The target is a polymer-forming cytoskeletal protein from an Alphaproteobacteria bacterium.

Target sequence: MGAPERQKDTRRMLTVGADILLKGEIATCDRLVIEGKVDATLNDVVTVEIAESGSFKGNATIENAEISGLFEGDLVVRGRLVINATGKVRGKITYGEIEIARGGELTGEIKIISAAGTGYQTRGNREKSREEKEKVAA

Starting minibinder sequence: SKYREITLNLDKFSPFIIEEKDGKVYITFSDEDWKKVLENPDEFKQPNAKVYFDEENKIVIIEFLD

Computed backbone of the complex, before any changes:
């Protein structure tokens, strides 16, 4: 319950509210929650969550992302990219792992980060296209 | 549009929340950052706006003149 939050307070967490358009640059952030609009460059951000009301435009290099709103631009997610049912991601997208819920959209130039030992290159998909674990639209 | 636009360089600061209410933008900081905020007040200037510093709550308030 009322734990002092000291552990959480040492993390760099930022929420951008729904009626804000934030322009600028955000470097080195642990968790960024976007409920409004951000037009910026994100460098070395660990986790980004774009709420259904939120949108991001620009360049982002992130470890993990969960997107329920709109992302437009260049996105590099070194770890896991999750696109929820309302999420729309457009642009040049590179990711380590991806999960797209039914209804989510991913459009543009899409690449998989080739981890050492993954084996498949550039074309992560093979001809086994099922389910729609991969919704590549252009 | 309906968004209140601000431009910030957050390389030096770690605010918790940036939100709009009643035509003003509120940026909430930790006690740890507040001294740095007061030492760099020009970082929060915006076109056509006044900037206020709420020491009690550690909030920078930006009031737009429109």
């Amino acid at each position: 319950m009322g734990a002092p939050e000291r552990q959480k307070d040492t993390r760099r967490m930022l929420t951008v509210g729904a009626d804000i358009l934030l322009k600028g640059e955000i470097a080195t952030c642990d968790r960024l929650v976007i409920e409004g609009k951000v037009d910026a460059t994100l460098n070395d951000v660990v986790t980004v969550e774009i709420a259904e009301s939120g949108s991001f435009k620009g360049n982002a290099t992130i470890e993990n992302a969960e997107i329920s709103g709109l992302f437009e631009g260049d996105l590099v997610v070194r770890g896991r990219l999750v696109i929820n049912a309302t999420g729309k991601v457009r642009g040049k997208i590179t990711y380590g792992e991806i999960e797209i819920a039914r209804g989510g959209e991913l459009t543009g130039e899409i690449k998989i980060i080739s981890a050492a030992g993954t084996g498949y290159q550039t074309r992560g998909n093979r001809e086994k296209s099922r389910e729609e674990k991969e919704k590549v639209a252009a | 549009s309906k968004y209140r636009e601000i431009t910030l360089n957050l390389d030096k600061f770690s605010p918790f929340i940036i939100e709009e209410k009643d035509g003003k933008v509120y940026i909430t900081f930790s006690d740890e950052d507040w001294k740095k905020v007061l030492e760099n007040p020009d970082e929060f200037k915006q076109p056509n706006a006044k900037v206020y510093f709420d020491e009690e709550n550690k909030i920078v308030i930006i009031e737009f003149l429109d």

Every structure and binding effect described here comes from computation, not from measurement.

Would you call the binder replacements K2E/I18M beneficial, detrimental or neutral? Strongly detrimental, by prediction. Binder K2, in a loop, only grazes target D19, whereas I18, in the second strand, rests against target L14, I20 and L22 and makes backbone hydrogen bonds with target T15 and G17. The variant has no reliable modelled pose. A poorer fit of flexible methionine on that hydrophobic patch is plausible, but the two replacements are not separated here. The starting design remains the template, the best design so far.

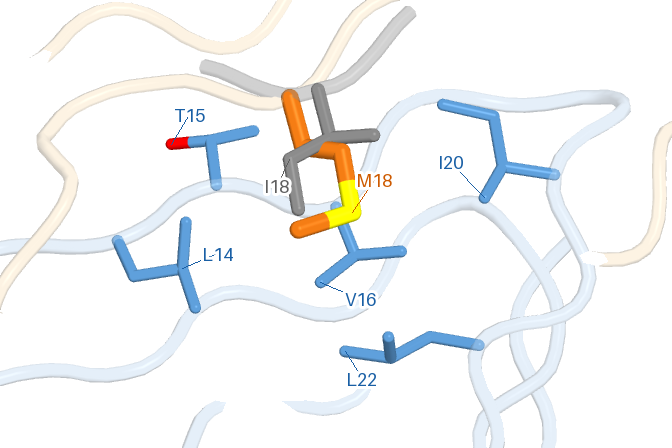
Binder I18M, with the old side chain gray, the new one orange, and target L14, T15, V16, I20 and L22 blue. Throughout, dashed lines are the polar contacts of just the one model drawn; a bond that most other predictions lack is treated as absent in the text.

Suppose someone swaps in I6S. Would that be an upgrade for binding? No, a large predicted downgrade. In the binder's first strand, I6 lies against target I20 and L22 while its backbone pairs with target L21 and K23. With serine, the binder cannot be placed confidently, probably because a small polar side chain leaves that hydrophobic surface uncovered.

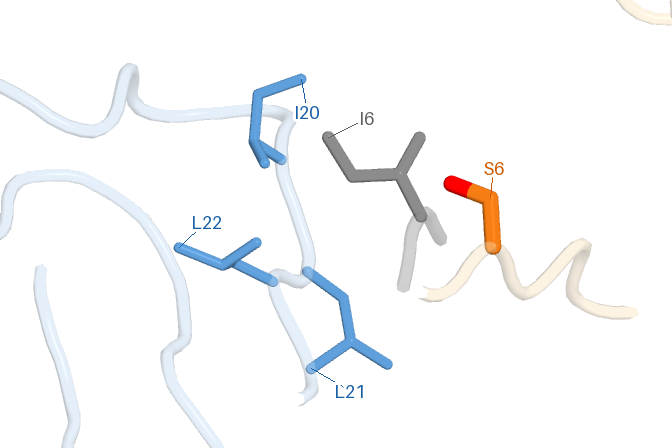
I6S laid onto the template's pose, with target I20, L21 and L22.

Is the I17L variant expected to keep, gain or lose binding? It is likely to keep it. Either side chain at this second-strand position touches target T15, as suits an exchange between hydrophobic residues of equal size. Binder S14 loses its contact with target R12 at no evident cost, and the template stays as it is.

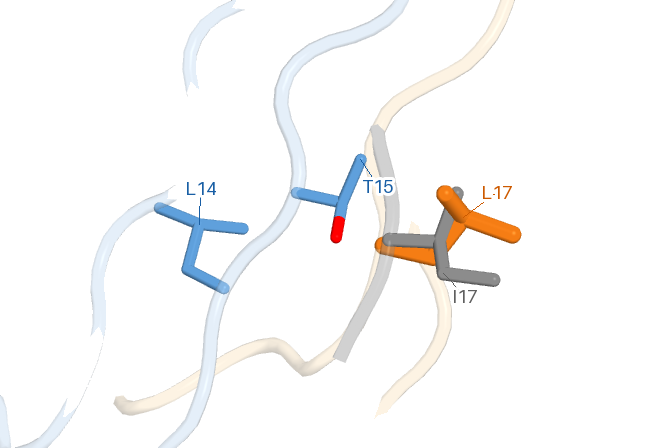
I17L beside target L14 and T15.

Which label fits P15Y/F16I: beneficial, detrimental or neutral? Detrimental, with a large predicted loss. Binder P15 sits against target L14, just before F16 makes a backbone hydrogen bond with target T15. No dependable pose emerges for the variant. Proline may shape the loop leading into the second strand, though either replacement could be responsible.

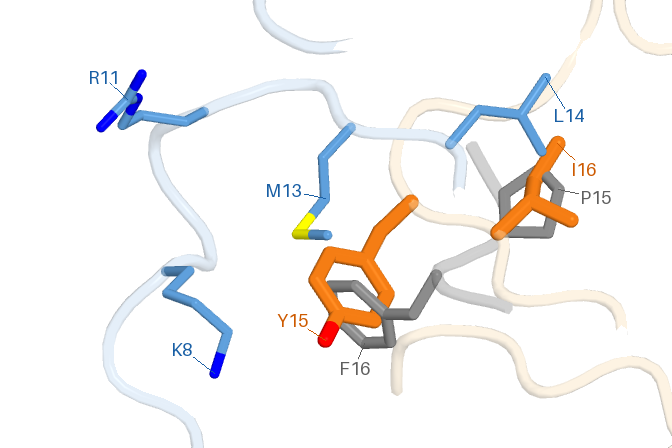
P15Y/F16I near target K8, R11, M13 and L14.

Would swapping in E5Y/I6W upgrade binding? No, the prediction is a steep downgrade. Binder E5 contacts target L21 and forms a salt bridge with target K23, while binder I6 covers target I20 and L22. The variant's placement is uncertain. Tyrosine gives up the negative charge and tryptophan may be too bulky for its site, so both are suspects.

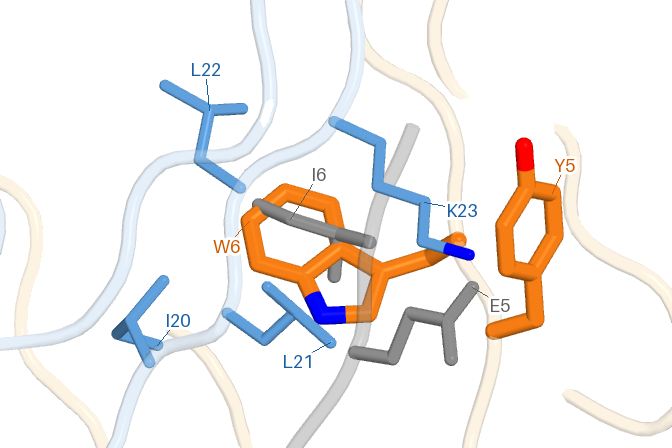
E5Y/I6W laid onto the template's pose, with target I20, L21, L22 and K23.

Should we expect S14I to keep, gain or lose binding? A gain is predicted. Serine in this binder loop leans on target R12, whereas isoleucine lightly brushes target R12, M13, L14, I26, T28 and C29. Binder L10 also gains a backbone hydrogen bond with target A27, and binder D11 is no longer close to the like-charged target E25. A hydrophobic side chain may help the whole loop settle against this largely nonpolar surface. S14I enters the template.

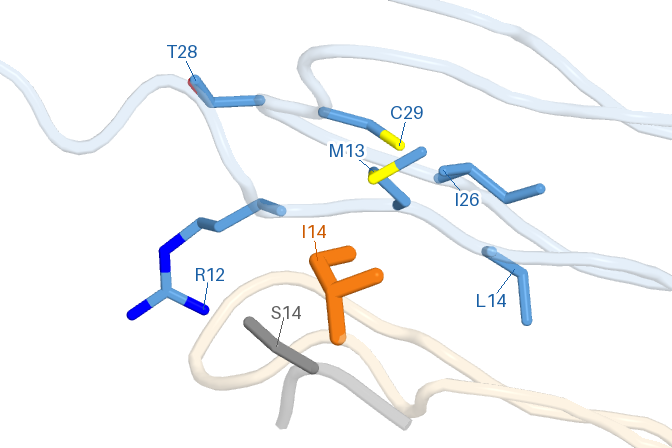
S14I among target R12, M13, L14, I26, T28 and C29.

Is L8F/F16Y beneficial, detrimental or neutral? Severely detrimental, as modelled. Binder L8, in the first strand, touches target L22 and makes backbone hydrogen bonds with target K23 and E25. Phenylalanine keeps the first two contacts but loses the bond to E25, perhaps because its ring displaces the strand. Binder Y16 keeps the backbone bond to target T15, and binder I14 moves closer to target T28. The contacts point toward L8F without isolating it.

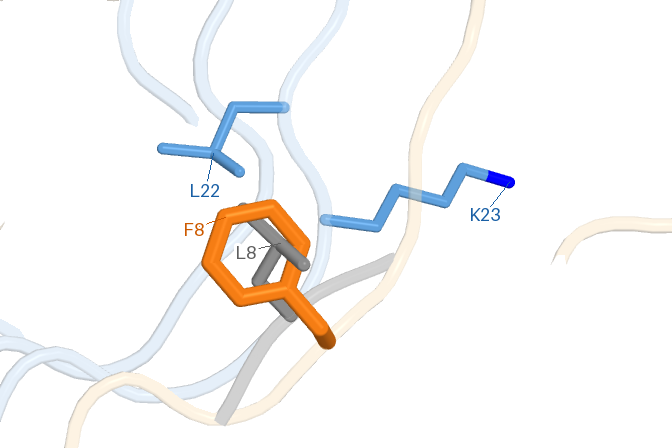
L8F beside target L22 and K23.

Suppose the template receives K2I/L8A. Is that an upgrade? No, a large computed downgrade, with no trustworthy pose. Binder K2 has only a glancing contact with target D19 to lose, while alanine removes most of the side chain that binder L8 lays against target L22. That lost packing seems the likelier cause.

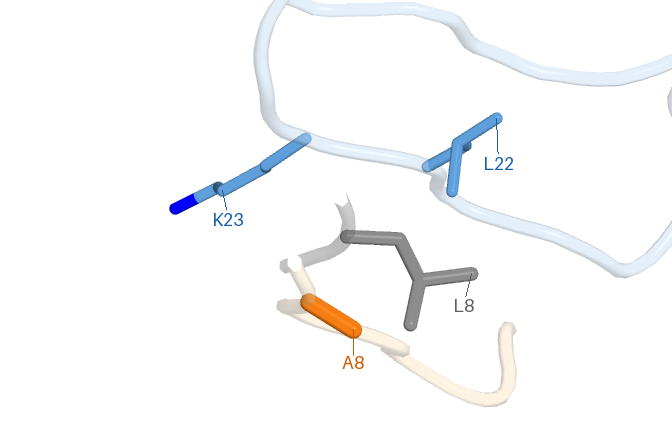
L8A with target L22 and K23.

Will K2R keep, gain or lose binding? It is predicted to keep it. Arginine preserves the positive charge and, like lysine, only skims target D19 from the binder's opening loop. The replacement is not carried forward.

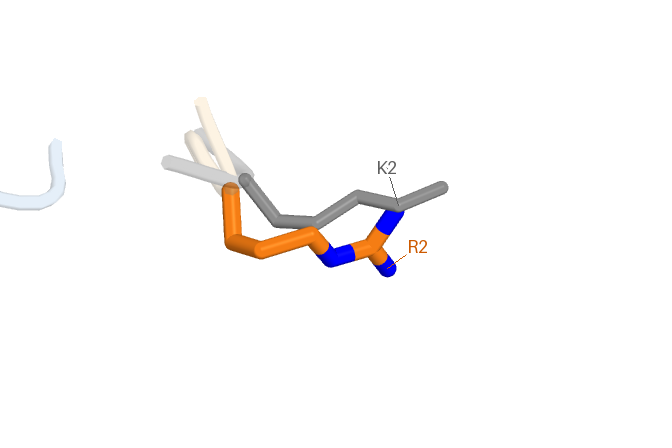
K2R, with no target residue close enough to be drawn.

How would you label P15V/K36Q: beneficial, detrimental or neutral? Detrimental, by a wide predicted margin. Binder K36, in the first helix, lies near the like-charged target R12, so removing its charge might seem helpful. Yet the variant has no convincing pose. Binder P15 rests on target L14, and a second large loss involving this proline suggests that its rigid ring matters, although neither variant changes it alone.

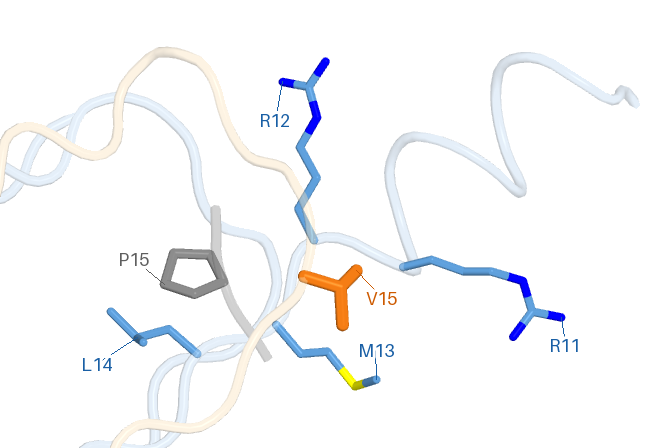
P15V near target R11, R12, M13 and L14.

If someone swaps in F16V/I17L, is binding upgraded? Yes, an upgrade is predicted. Before and after, binder position 16 makes a backbone hydrogen bond with target T15 and position 17 lies against it, so the contacts do not explain the gain. I17L alone is neutral on the starting design, which hints at a role for F16V or for the combination. Both replacements join the template.

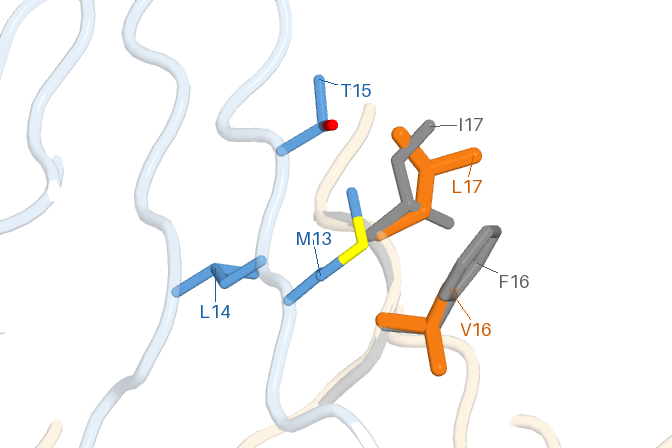
F16V/I17L beside target M13, L14 and T15.

Is K2H/Y3W expected to keep, gain or lose binding? It is expected to lose some. Binder Y3, in the opening loop, spreads across target D19, I20, L21 and K37, but tryptophan retains only the contact with D19. Histidine at position 2 grazes target D19 just as lysine does. The loss plausibly comes from position 3, where the larger ring reaches less of the target.

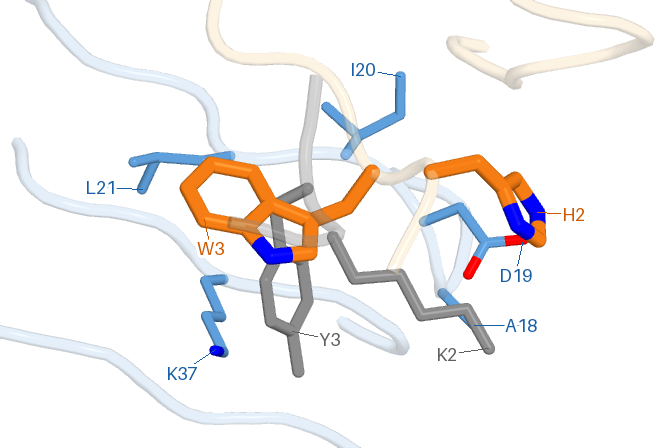
K2H/Y3W with target A18, D19, I20, L21 and K37.

Which would you choose for E5D: beneficial, detrimental or neutral? Detrimental, and the predicted loss is large. Aspartate keeps glutamate's contacts with target L21 and K23, including the salt bridge. Binder I6 even gains contact with target I20, and binder E20 with target D19. The contacts do not account for the result. Aspartate is shorter and generally less suited to a strand, which may strain the pairing.

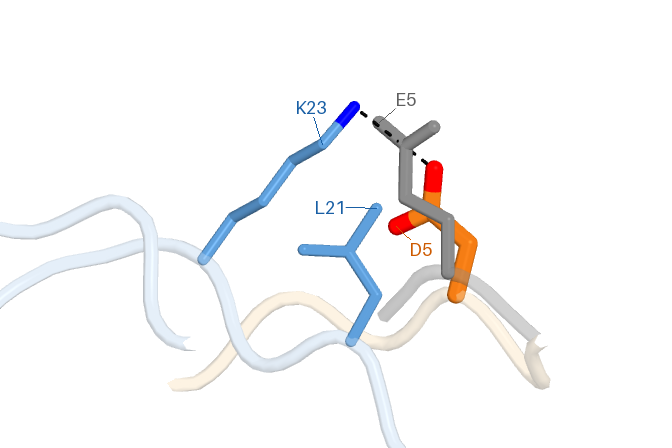
E5D beside target L21 and K23.

Suppose K2E is swapped in alone. Would that be an upgrade? No, more of a wash in the prediction, so the template keeps lysine. Even with its charge reversed, binder position 2 makes only slight contact with target D19. This suggests that I18M drives the loss in K2E/I18M, although the template has changed since then.

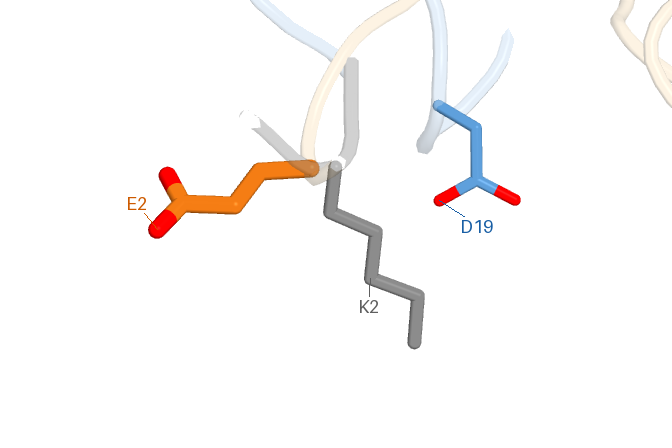
K2E near target D19.

Does L8Y/P15D stand to keep, gain or lose binding? It is predicted to lose a great deal, and its position on the target is unresolved. In the template, binder L8 meets target L22 and binder P15 meets target L14. The variant offers these two leucines a bulky ring with a hydroxyl group and a charged side chain, either of which could be a poor match.

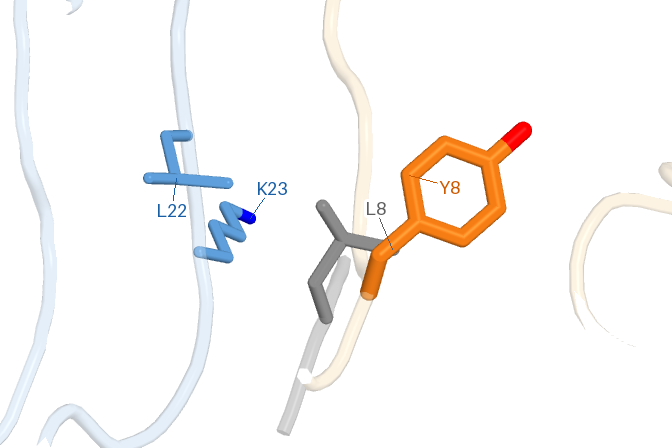
L8Y beside target L22 and K23.

Would you label N9Y/V16Q beneficial, detrimental or neutral? Beneficial, according to the prediction. Binder N9, in the first strand, hardly reaches target E25, while tyrosine lies against both target G24 and E25. Glycine has no side chain, so it may leave room for a flat ring to rest on the backbone. Binder Q16 keeps the backbone bond to target T15. The new packing is a reasonable explanation, but neither replacement is tested alone, and both enter the template.

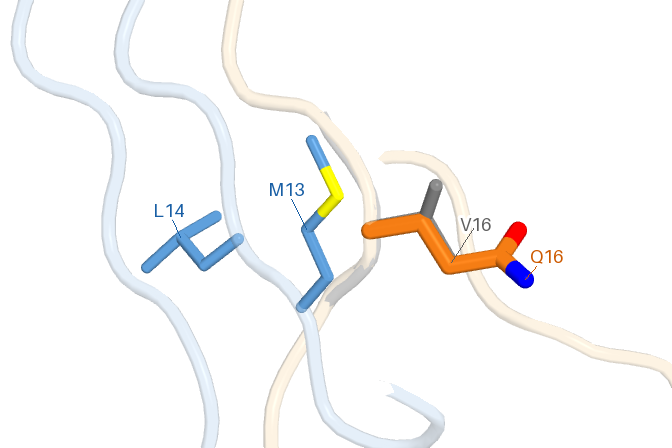
V16Q near target M13 and L14.

Would swapping in Q16I/E19V be an upgrade? No, predicted binding is about the same. In the binder's second strand, I16 preserves the backbone bond to target T15, and V19 brushes target G17 and I20 where glutamate brushes only I20. Binder I18 loses its contact with target L22. Small effects may cancel, and the template is unchanged.

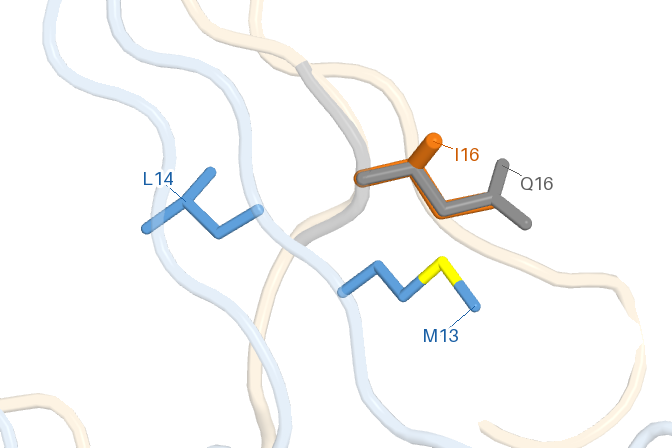
Q16I near target M13 and L14.

The best design overall carries N9Y/S14I/F16Q/I17L. It is predicted to bind far better than the starting design, with a confidently modelled interface.

Final sequence: SKYREITLYLDKFIPQLIEEKDGKVYITFSDEDWKKVLENPDEFKQPNAKVYFDEENKIVIIEFLD

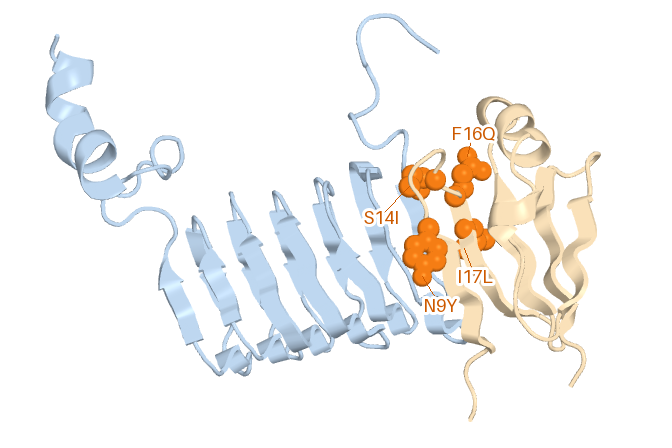
The final complex, with the target pale blue, the binder pale orange and the side chains that differ from the start as orange spheres.

The predictions favor a binder that pairs two strands with the target's backbone. Binder R4, I6, L8 and the adjoining L10 hydrogen-bond along the target from D19 to A27, while binder positions 16 and 18 pair with target T15 and G17. Branched aliphatic side chains at binder I6, L8 and I18 cover the hydrophobic patch formed by target L14, I20 and L22. The evidence is most direct for I6, since the other two change only alongside a second replacement.

Around that core, the favored binder has glutamate at 5 facing target K23, tyrosines at 3 and 9, and proline at 15. It also has isoleucine at 14, which in the final design rests against target R12, L14 and C29. Binder position 2 tolerates either charge, 17 takes isoleucine or leucine, and 16 accepts valine, glutamine or isoleucine, probably because it binds through its backbone.

The predictions argue against serine at binder position 6 and against shortening E5 to aspartate. With less certainty about the individual replacements, they also disfavor tryptophan at 3 or 6, alanine or an aromatic ring at 8, methionine at 18, and giving up the proline at 15.